User: Which surface of D,D-heptose 1,7-bisphosphate phosphatase does this 63-residue minibinder cover?

Target: MANRAIFLDRDGTMAIDVPYCSRPEDFELFPNTASAIKLLNEHDYKVIVITNQSGVARGYFTEDTLGRIHQKMLGKLAEEGARIDGIYYCPHHPNDNCECRKPKPKMVMQAVSEHDIDLKQSFMVGDKPLDIQLGKNVGCRTVLIPANTGETKVEPGSPDYTASDLLQAALWIINQK

Starting binder: MDERRVEVDGRTFTVYAVGKNVYLVNVTDPDGSRPRQLVIYKDGPLSDETAAAYIRKALEKAR

Backbone model:
Amino acid sequence: MANRAIFLDRDGTMAIDVPYCSRPEDFELFPNTASAIKLLNEHDYKVIVITNQSGVARGYFTEDTLGRIHQKMLGKLAEEGARIDGIYYCPHHPNDNCECRKPKPKMVMQAVSEHDIDLKQSFMVGDKPLDIQLGKNVGCRTVLIPANTGETKVEPGSPDYTASDLLQAALWIINQK
Amino acid sequence: MDERRVEVDGRTFTVYAVGKNVYLVNVTDPDGSRPRQLVIYKDGPLSDETAAAYIRKALEKAR
């Protein structure tokens, strides 16, 4: 039996969006992130982080630094009993025309292969239209957590649900068939 | 700092300890493509041999 998964954006979805966050001390999860993830864990969802991290290609921080930021993230989640099953990131510049930068599907499809995921039973959760587009590109259901940023002038993708935060998204997800 | 280096098939990987039972590993394919982070949950200490086994398995699955 293939697994169900929740694909999560990091910045603006799990954590306060700090542009090009380059230090662990600047990384901060939203208050309800751990509770939301723990709820998903308890309902047998794999929880997979999918994040664009162009700061690597831009030279603002290294992949080792990204590892240290994610060490803090995982530590905070573990204090609350929440678990992450994998982290996939795109280190490329937007102009590199790589295969992995969201909304291109490669990071999700790699997670599908490595975690034996059934996309039809899975959800994409993010705060930007590109996350909704990614979910539609790969064929999973979509949840938007609206960001109050206005950074992107992309038309909304018509998400399957719009939630005020990750905990509300998780509560809706666990009640779906 | 709770980081260390583990060698697998002539390649070096950084393993970050996250408390006592969670570990994070930066992984790429041999050509440097497909970067991702493996999360390992293991009660008790993670030996270099066991970490190498997890890393080797992830590289095999990524084909």
């Amino acid at each position: 039996m293939a697994n169900r998964a929740i694909f999560l954006d990091r910045d603006g979805t799990m954590a306060i969006d700090v542009p090009y966050c380059s230090r662990p001390e600047d990384f901060e999860l939203f208050p309800n992130t751990a509770s939301a993830i723990k709820l998903l864990n308890e309902h047998d969802y794999k929880v997979i982080v999918i994040t664009n991290q162009s700061g690597v290609a831009r030279g603002y921080f290294t992949e080792d630094t990204l590892g240290r930021i994610h060490q803090k993230m995982l530590g905070k989640l573990a204090e609350e009993g929440a678990r992450i099953d994998g982290i996939y990131y795109c280190p490329h510049h937007p102009n590199d025309n790589c295969e992995c930068r969201k909304p291109k599907p490669k990071m999700v499809m790699q997670a599908v292969s490595e975690h034996d995921i059934d996309l039809k039973q899975s959800f994409m959760v993010g705060d930007k239209p590109l996350d909704i587009q990614l979910g539609k590109n790969v064929g999973c259901r979509t949840v938007l957590i609206p960001a109050n940023t206005g950074e992107t002038k992309v038309e909304p993708g018509s998400p399957d649900y719009t939630a005020s935060d990750l905990l509300q998204a998780a509560l809706w997800i666990i009640n779906q068939k | 700092m709770d980081e260390r280096r583990v060698e697998v098939d002539g390649r070096t990987f950084t393993v970050y300890a996250v408390g006592k039972n969670v570990y994070l590993v930066n992984v790429t394919d041999p050509d440097g493509s497909r970067p991702r982070q493996l999360v390992i949950y293991k009660d008790g200490p993670l030996s270099d041999e066991t970490a190498a086994a997890y890393i080797r398995k992830a590289l095999e699955k990524a084909r």

Advisor: Its sheet lies across the target helix bearing H70 and L74, runs alongside the strand from G86 to Y89, and reaches a second helix at E114. Residues mentioned here with numbers below 63 are the binder's, and the rest are the target's. All structures and outcomes come from prediction, with no binding measured. Each candidate is compared with its parent, the best design up to that point.

User: Binder R36, on the fourth strand, rests against target Y88 and Q110 and forms a salt bridge with E114. Is binding lost with R36M?

Advisor: Yes, predicted binding declines. Methionine touches Y88 and E114 but has no charge to pair with the glutamate, which is the likely cost.

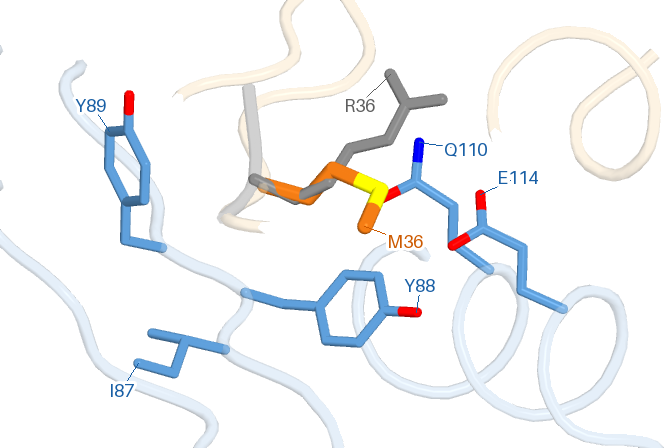
R36M near target Y88, Q110 and E114, with the old side chain gray, the new one orange and target residues blue. The close-ups each come from a single predicted structure, whose polar contacts are dashed; the description keeps to bonds found in a majority of the models.

User: A62, near the binder's end, touches target E114. If A62F were built, would it beat the parent?

Advisor: Probably not; they are predicted to be about even. The larger ring still meets only E114, so it apparently finds no hydrophobic pocket to fill.

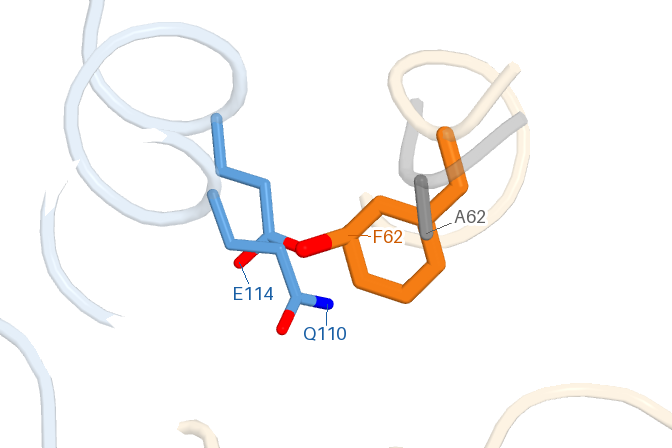
A62F near target Q110 and E114.

User: Does R36H, replacing the arginine that pairs with target E114, raise, lower or preserve binding?

Advisor: It lowers predicted binding. Histidine keeps the Y88 contact and hydrogen-bonds to Q110, but loses E114. It is probably too short, and too seldom charged, to stand in for arginine.

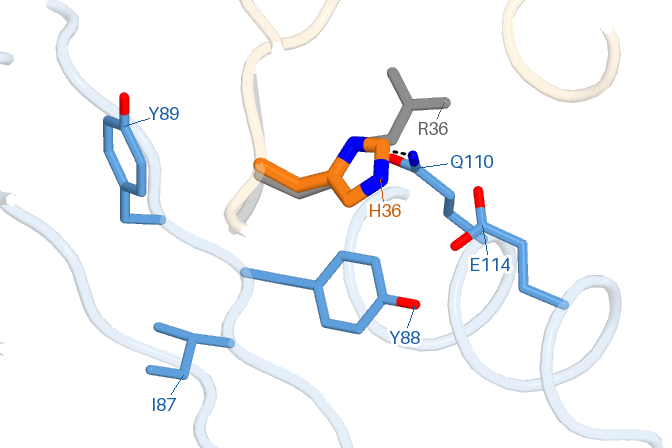
R36H near target Y88, Q110 and E114.

User: Will the target be bound less tightly after R36Q, at that same salt bridge?

Advisor: Yes, less tightly, by prediction. Glutamine touches Y88 and hydrogen-bonds to Q110 and E114, while binder T28 and the P35 backbone gain bonds to target Y89. These neutral bonds seem a poor trade for the charge pair.

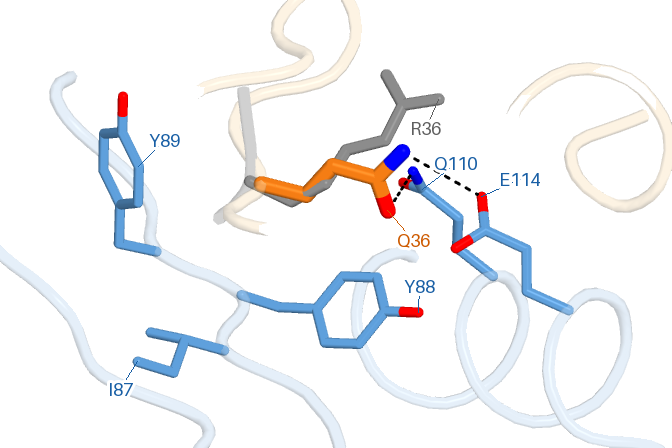
R36Q near target Y88, Q110 and E114.

User: V39, further along the fourth strand, sits against target L74 and I87. Does V39P leave binding unchanged?

Advisor: No, computed binding goes up, and this candidate becomes the parent. Proline contacts L74, I84 and D85. Its ring may fix the backbone in a shape that suits this partly hydrophobic patch. The gain comes despite the binder losing its E3 salt bridge to R68 and its Y16 hydrogen bond to D64.

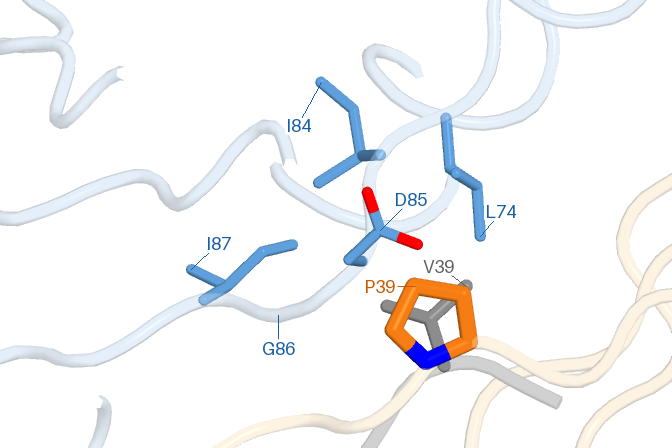
V39P near target L74, I84, D85 and I87.

User: In this parent, R36 still lies on target Y88 and pairs with E114. Is binding lost with R36N?

Advisor: Yes, predicted binding falls sharply. Asparagine touches Y88 and hydrogen-bonds to E114, so merely reaching the glutamate seems insufficient. Arginine's length and positive charge probably both matter.

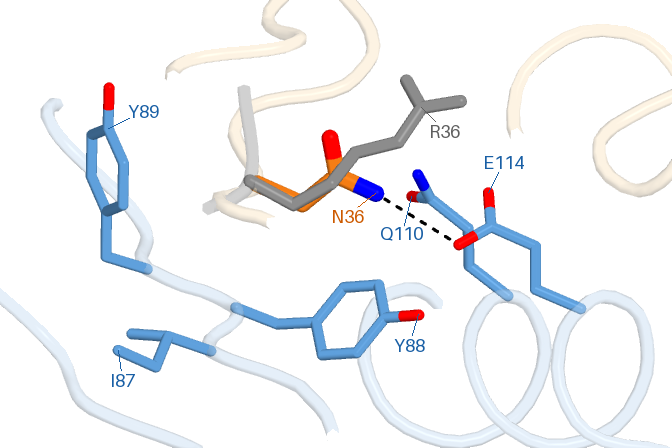
R36N near target Y88 and E114.

User: Binder L38, also on the fourth strand, only grazes target D85. Would an L38H variant outdo the parent?

Advisor: Probably not; it is predicted to fall short, although histidine gains a hydrogen bond to E114. The contacts don't explain the decline.

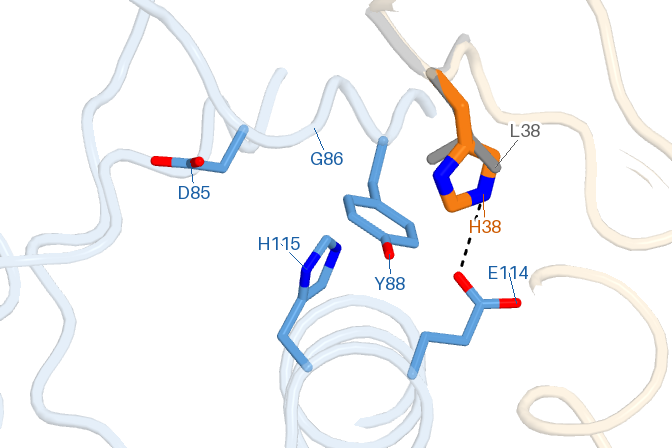
L38H near target D85, Y88 and E114.

User: Binder P39 contacts L74, I84 and D85, while Y41 leans on R83 and hydrogen-bonds to the I84 backbone. Does P39V+Y41T raise, lower or preserve binding?

Advisor: It lowers predicted binding by a wide margin. Valine keeps proline's partners and adds I87. Threonine still touches R83 but loses the I84 bond, presumably for lack of reach. That loss and a looser backbone could both contribute, and this candidate cannot separate them.

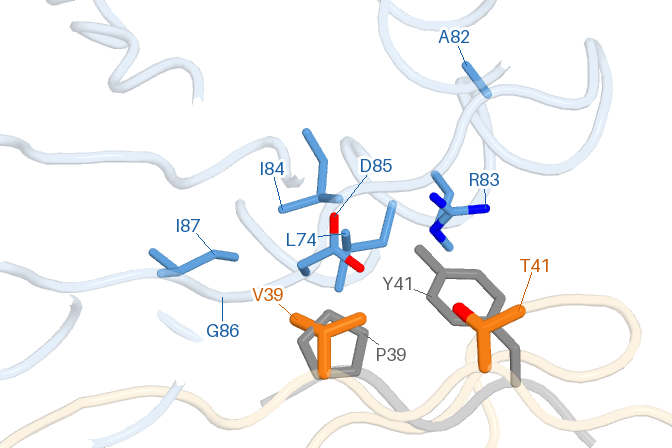
P39V+Y41T near target L74, R83, I84, D85 and I87.

User: Y16, on the binder's second strand, touches target Q71, and R36 holds Y88 and E114. Will the target be bound less tightly after Y16R+R36Q?

Advisor: Yes, far less tightly in the prediction, and the binder sits in a different pose. R16 hydrogen-bonds to the D85 backbone, while Q36 has no lasting hold on the target. R36Q was unfavorable alone, but Y16R may share the blame.

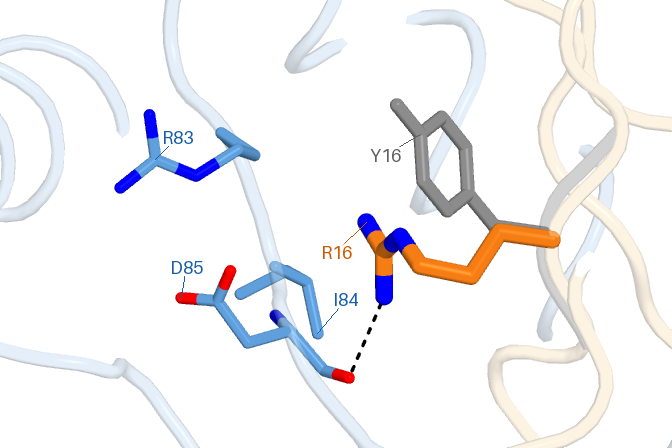
Y16R near target R83, I84 and D85, with the old binder overlaid on the new pose.

User: Binder Q37 hydrogen-bonds to H70, touches I87 and Y89, and pairs backbone to backbone with I87. A62 now just brushes E114. Does Q37M+A62P leave binding unchanged?

Advisor: No, predicted binding rises, and both substitutions pass into the new parent. Methionine gives up the H70 hydrogen bond but keeps the backbone pairing and nestles among L66, G67, H70 and Y89, which plausibly suits a flexible nonpolar chain. P62 meets S113, and binder N26 gains hydrogen bonds to E63 and Y89. Neither substitution can be credited alone.

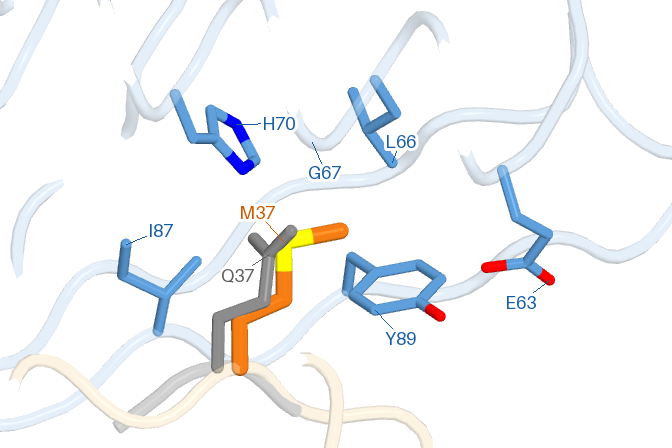
Q37M near target L66, G67, H70, I87 and Y89.

User: D2, at the binder's start, lightly touches target Q71, and R36 retains Y88 and its E114 salt bridge. Is binding lost with D2S+R36H?

Advisor: Yes, computed binding drops steeply. Serine remains at the fringe of Q71. Histidine hydrogen-bonds to Y88 and E114, but the salt bridges to E114 from both position 36 and binder R34 disappear. R36H is the likelier cause, given its earlier result, though D2S is not tested separately.

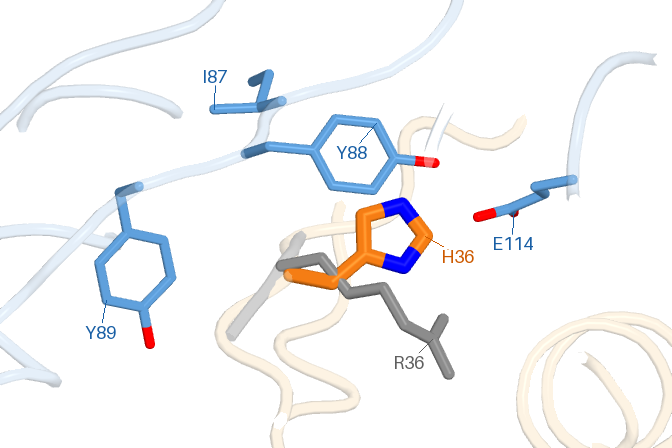
R36H near target Y88, Y89 and E114.

User: K57, on the binder's helix, makes no persistent contact with the target. Would K57E, if built, bind better than the parent?

Advisor: Most likely, yes: predicted binding improves, and it becomes the parent. Glutamate also stays clear of the target. Elsewhere, binder Y16 gains a hydrogen bond to the D64 backbone and K61 settles against E114, while P62 packs less against S113. The charge reversal may act indirectly, but the contacts don't show how.

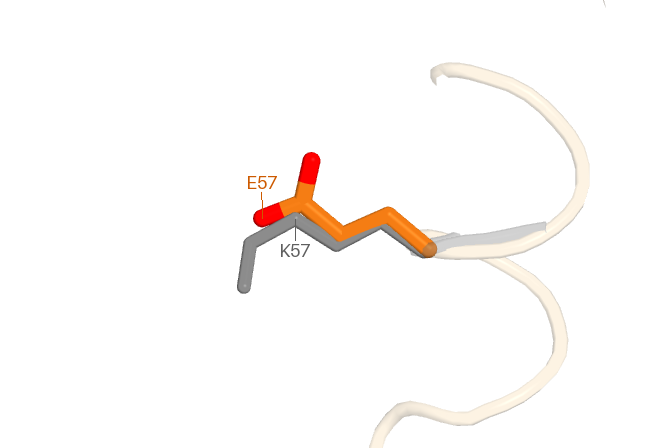
K57E, with no target residue close enough to be drawn.

User: The backbone of binder P62 hydrogen-bonds to target S113. Does P62S raise, lower or preserve binding?

Advisor: It lowers predicted binding. Serine trades S113 for a hydrogen bond to E114, and binder R34 loses its salt bridge to that glutamate. Proline may hold the tail in a position that leaves E114 available to the arginines.

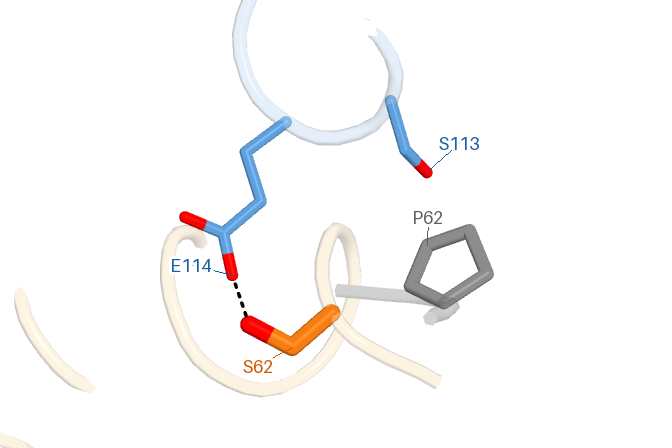
P62S near target S113 and E114.

User: Binder P39 now spans L74 and the stretch from I84 to I87, and P62 bonds to S113. Will the target be bound less tightly after P39V+P62A?

Advisor: Yes, the modelled binding is weaker. Valine keeps only L74 and I87, alanine shifts to E114, and binder Y16 loses its bond to the D64 backbone. This fits both prolines helping to set the binder's shape, though their shares are unresolved.

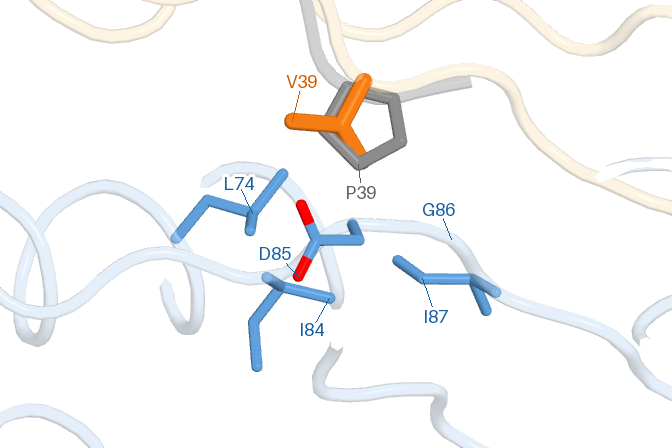
P39V near target L74, I84, D85, G86 and I87.

User: V22, on the binder's third strand, skims target A78. Does V22L leave binding unchanged?

Advisor: Yes, essentially unchanged in the prediction, so the parent stays. Leucine reaches L74, while binder P39 loses touch with I87. Binder V18, L24 and P39 already surround L74, so another hydrophobic neighbor may add little.

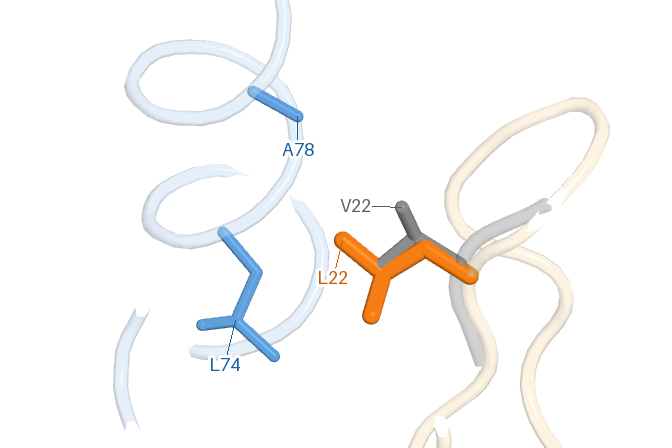
V22L near target L74 and A78.

User: Binder Y16 hydrogen-bonds to the side chain and backbone of D64 and lies along G67, R68 and Q71, while V22 skims A78. Is binding lost with Y16F+V22L?

Advisor: No, predicted binding is roughly preserved, and the parent is kept. Phenylalanine retains the packing without the D64 bonds, leucine again reaches L74, and binder N26 loses its bond to E63. Since V22L alone was about neutral, the tyrosine hydroxyl appears dispensable.

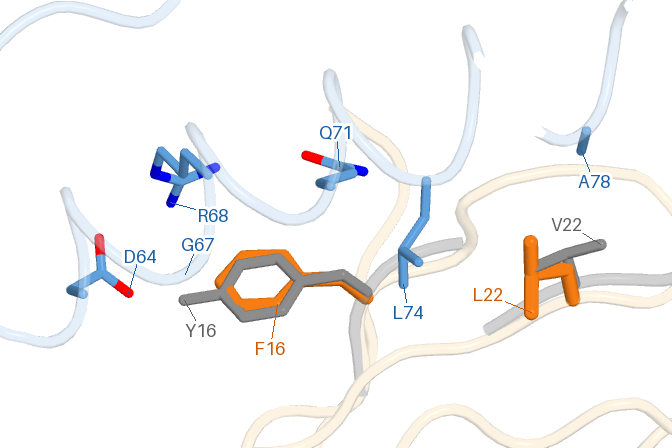
Y16F+V22L near target D64, G67, R68, Q71, L74 and A78.

User: Which design comes out best overall?

Advisor: The one carrying Q37M+V39P+K57E+A62P. It is predicted to bind far better than the starting design, with a confidently modelled interface.

Final binder: MDERRVEVDGRTFTVYAVGKNVYLVNVTDPDGSRPRMLPIYKDGPLSDETAAAYIREALEKPR

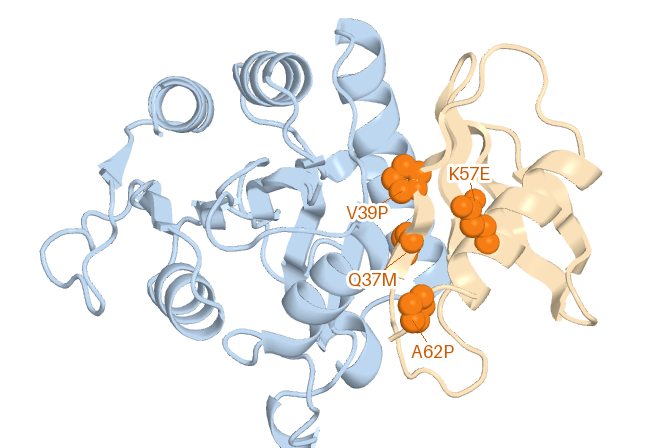
The final complex, with the target pale blue, the binder pale orange and side chains that differ from the start as orange spheres.

User: What does this target want from a binder?

Advisor: The predictions favor an interface built on the binder's fourth strand, whose backbone pairs with target I87 and, just before the strand, Y89. The clearest preference is arginine at 36, long enough to lie on Y88 and charged to pair with E114, with binder R34 alongside. Proline is favored at 39, against L74 and I84 to I87. Methionine at 37 fits between the target's helix and Y89, and tyrosine at 41 reaches the I84 backbone, although the evidence for each comes from paired substitutions.

Around that strand, the predictions accept either tyrosine or phenylalanine at 16 and either valine or leucine at 22. They favor proline at 62, beside target S113, and glutamate over lysine at 57, away from the interface.

They argue against replacing R36 with a neutral or shorter side chain, removing the prolines, or placing histidine at 38. Above all, an extra hydrogen bond to target E114 is no sign of progress: each substitution that makes one belongs to a candidate with weaker predicted binding.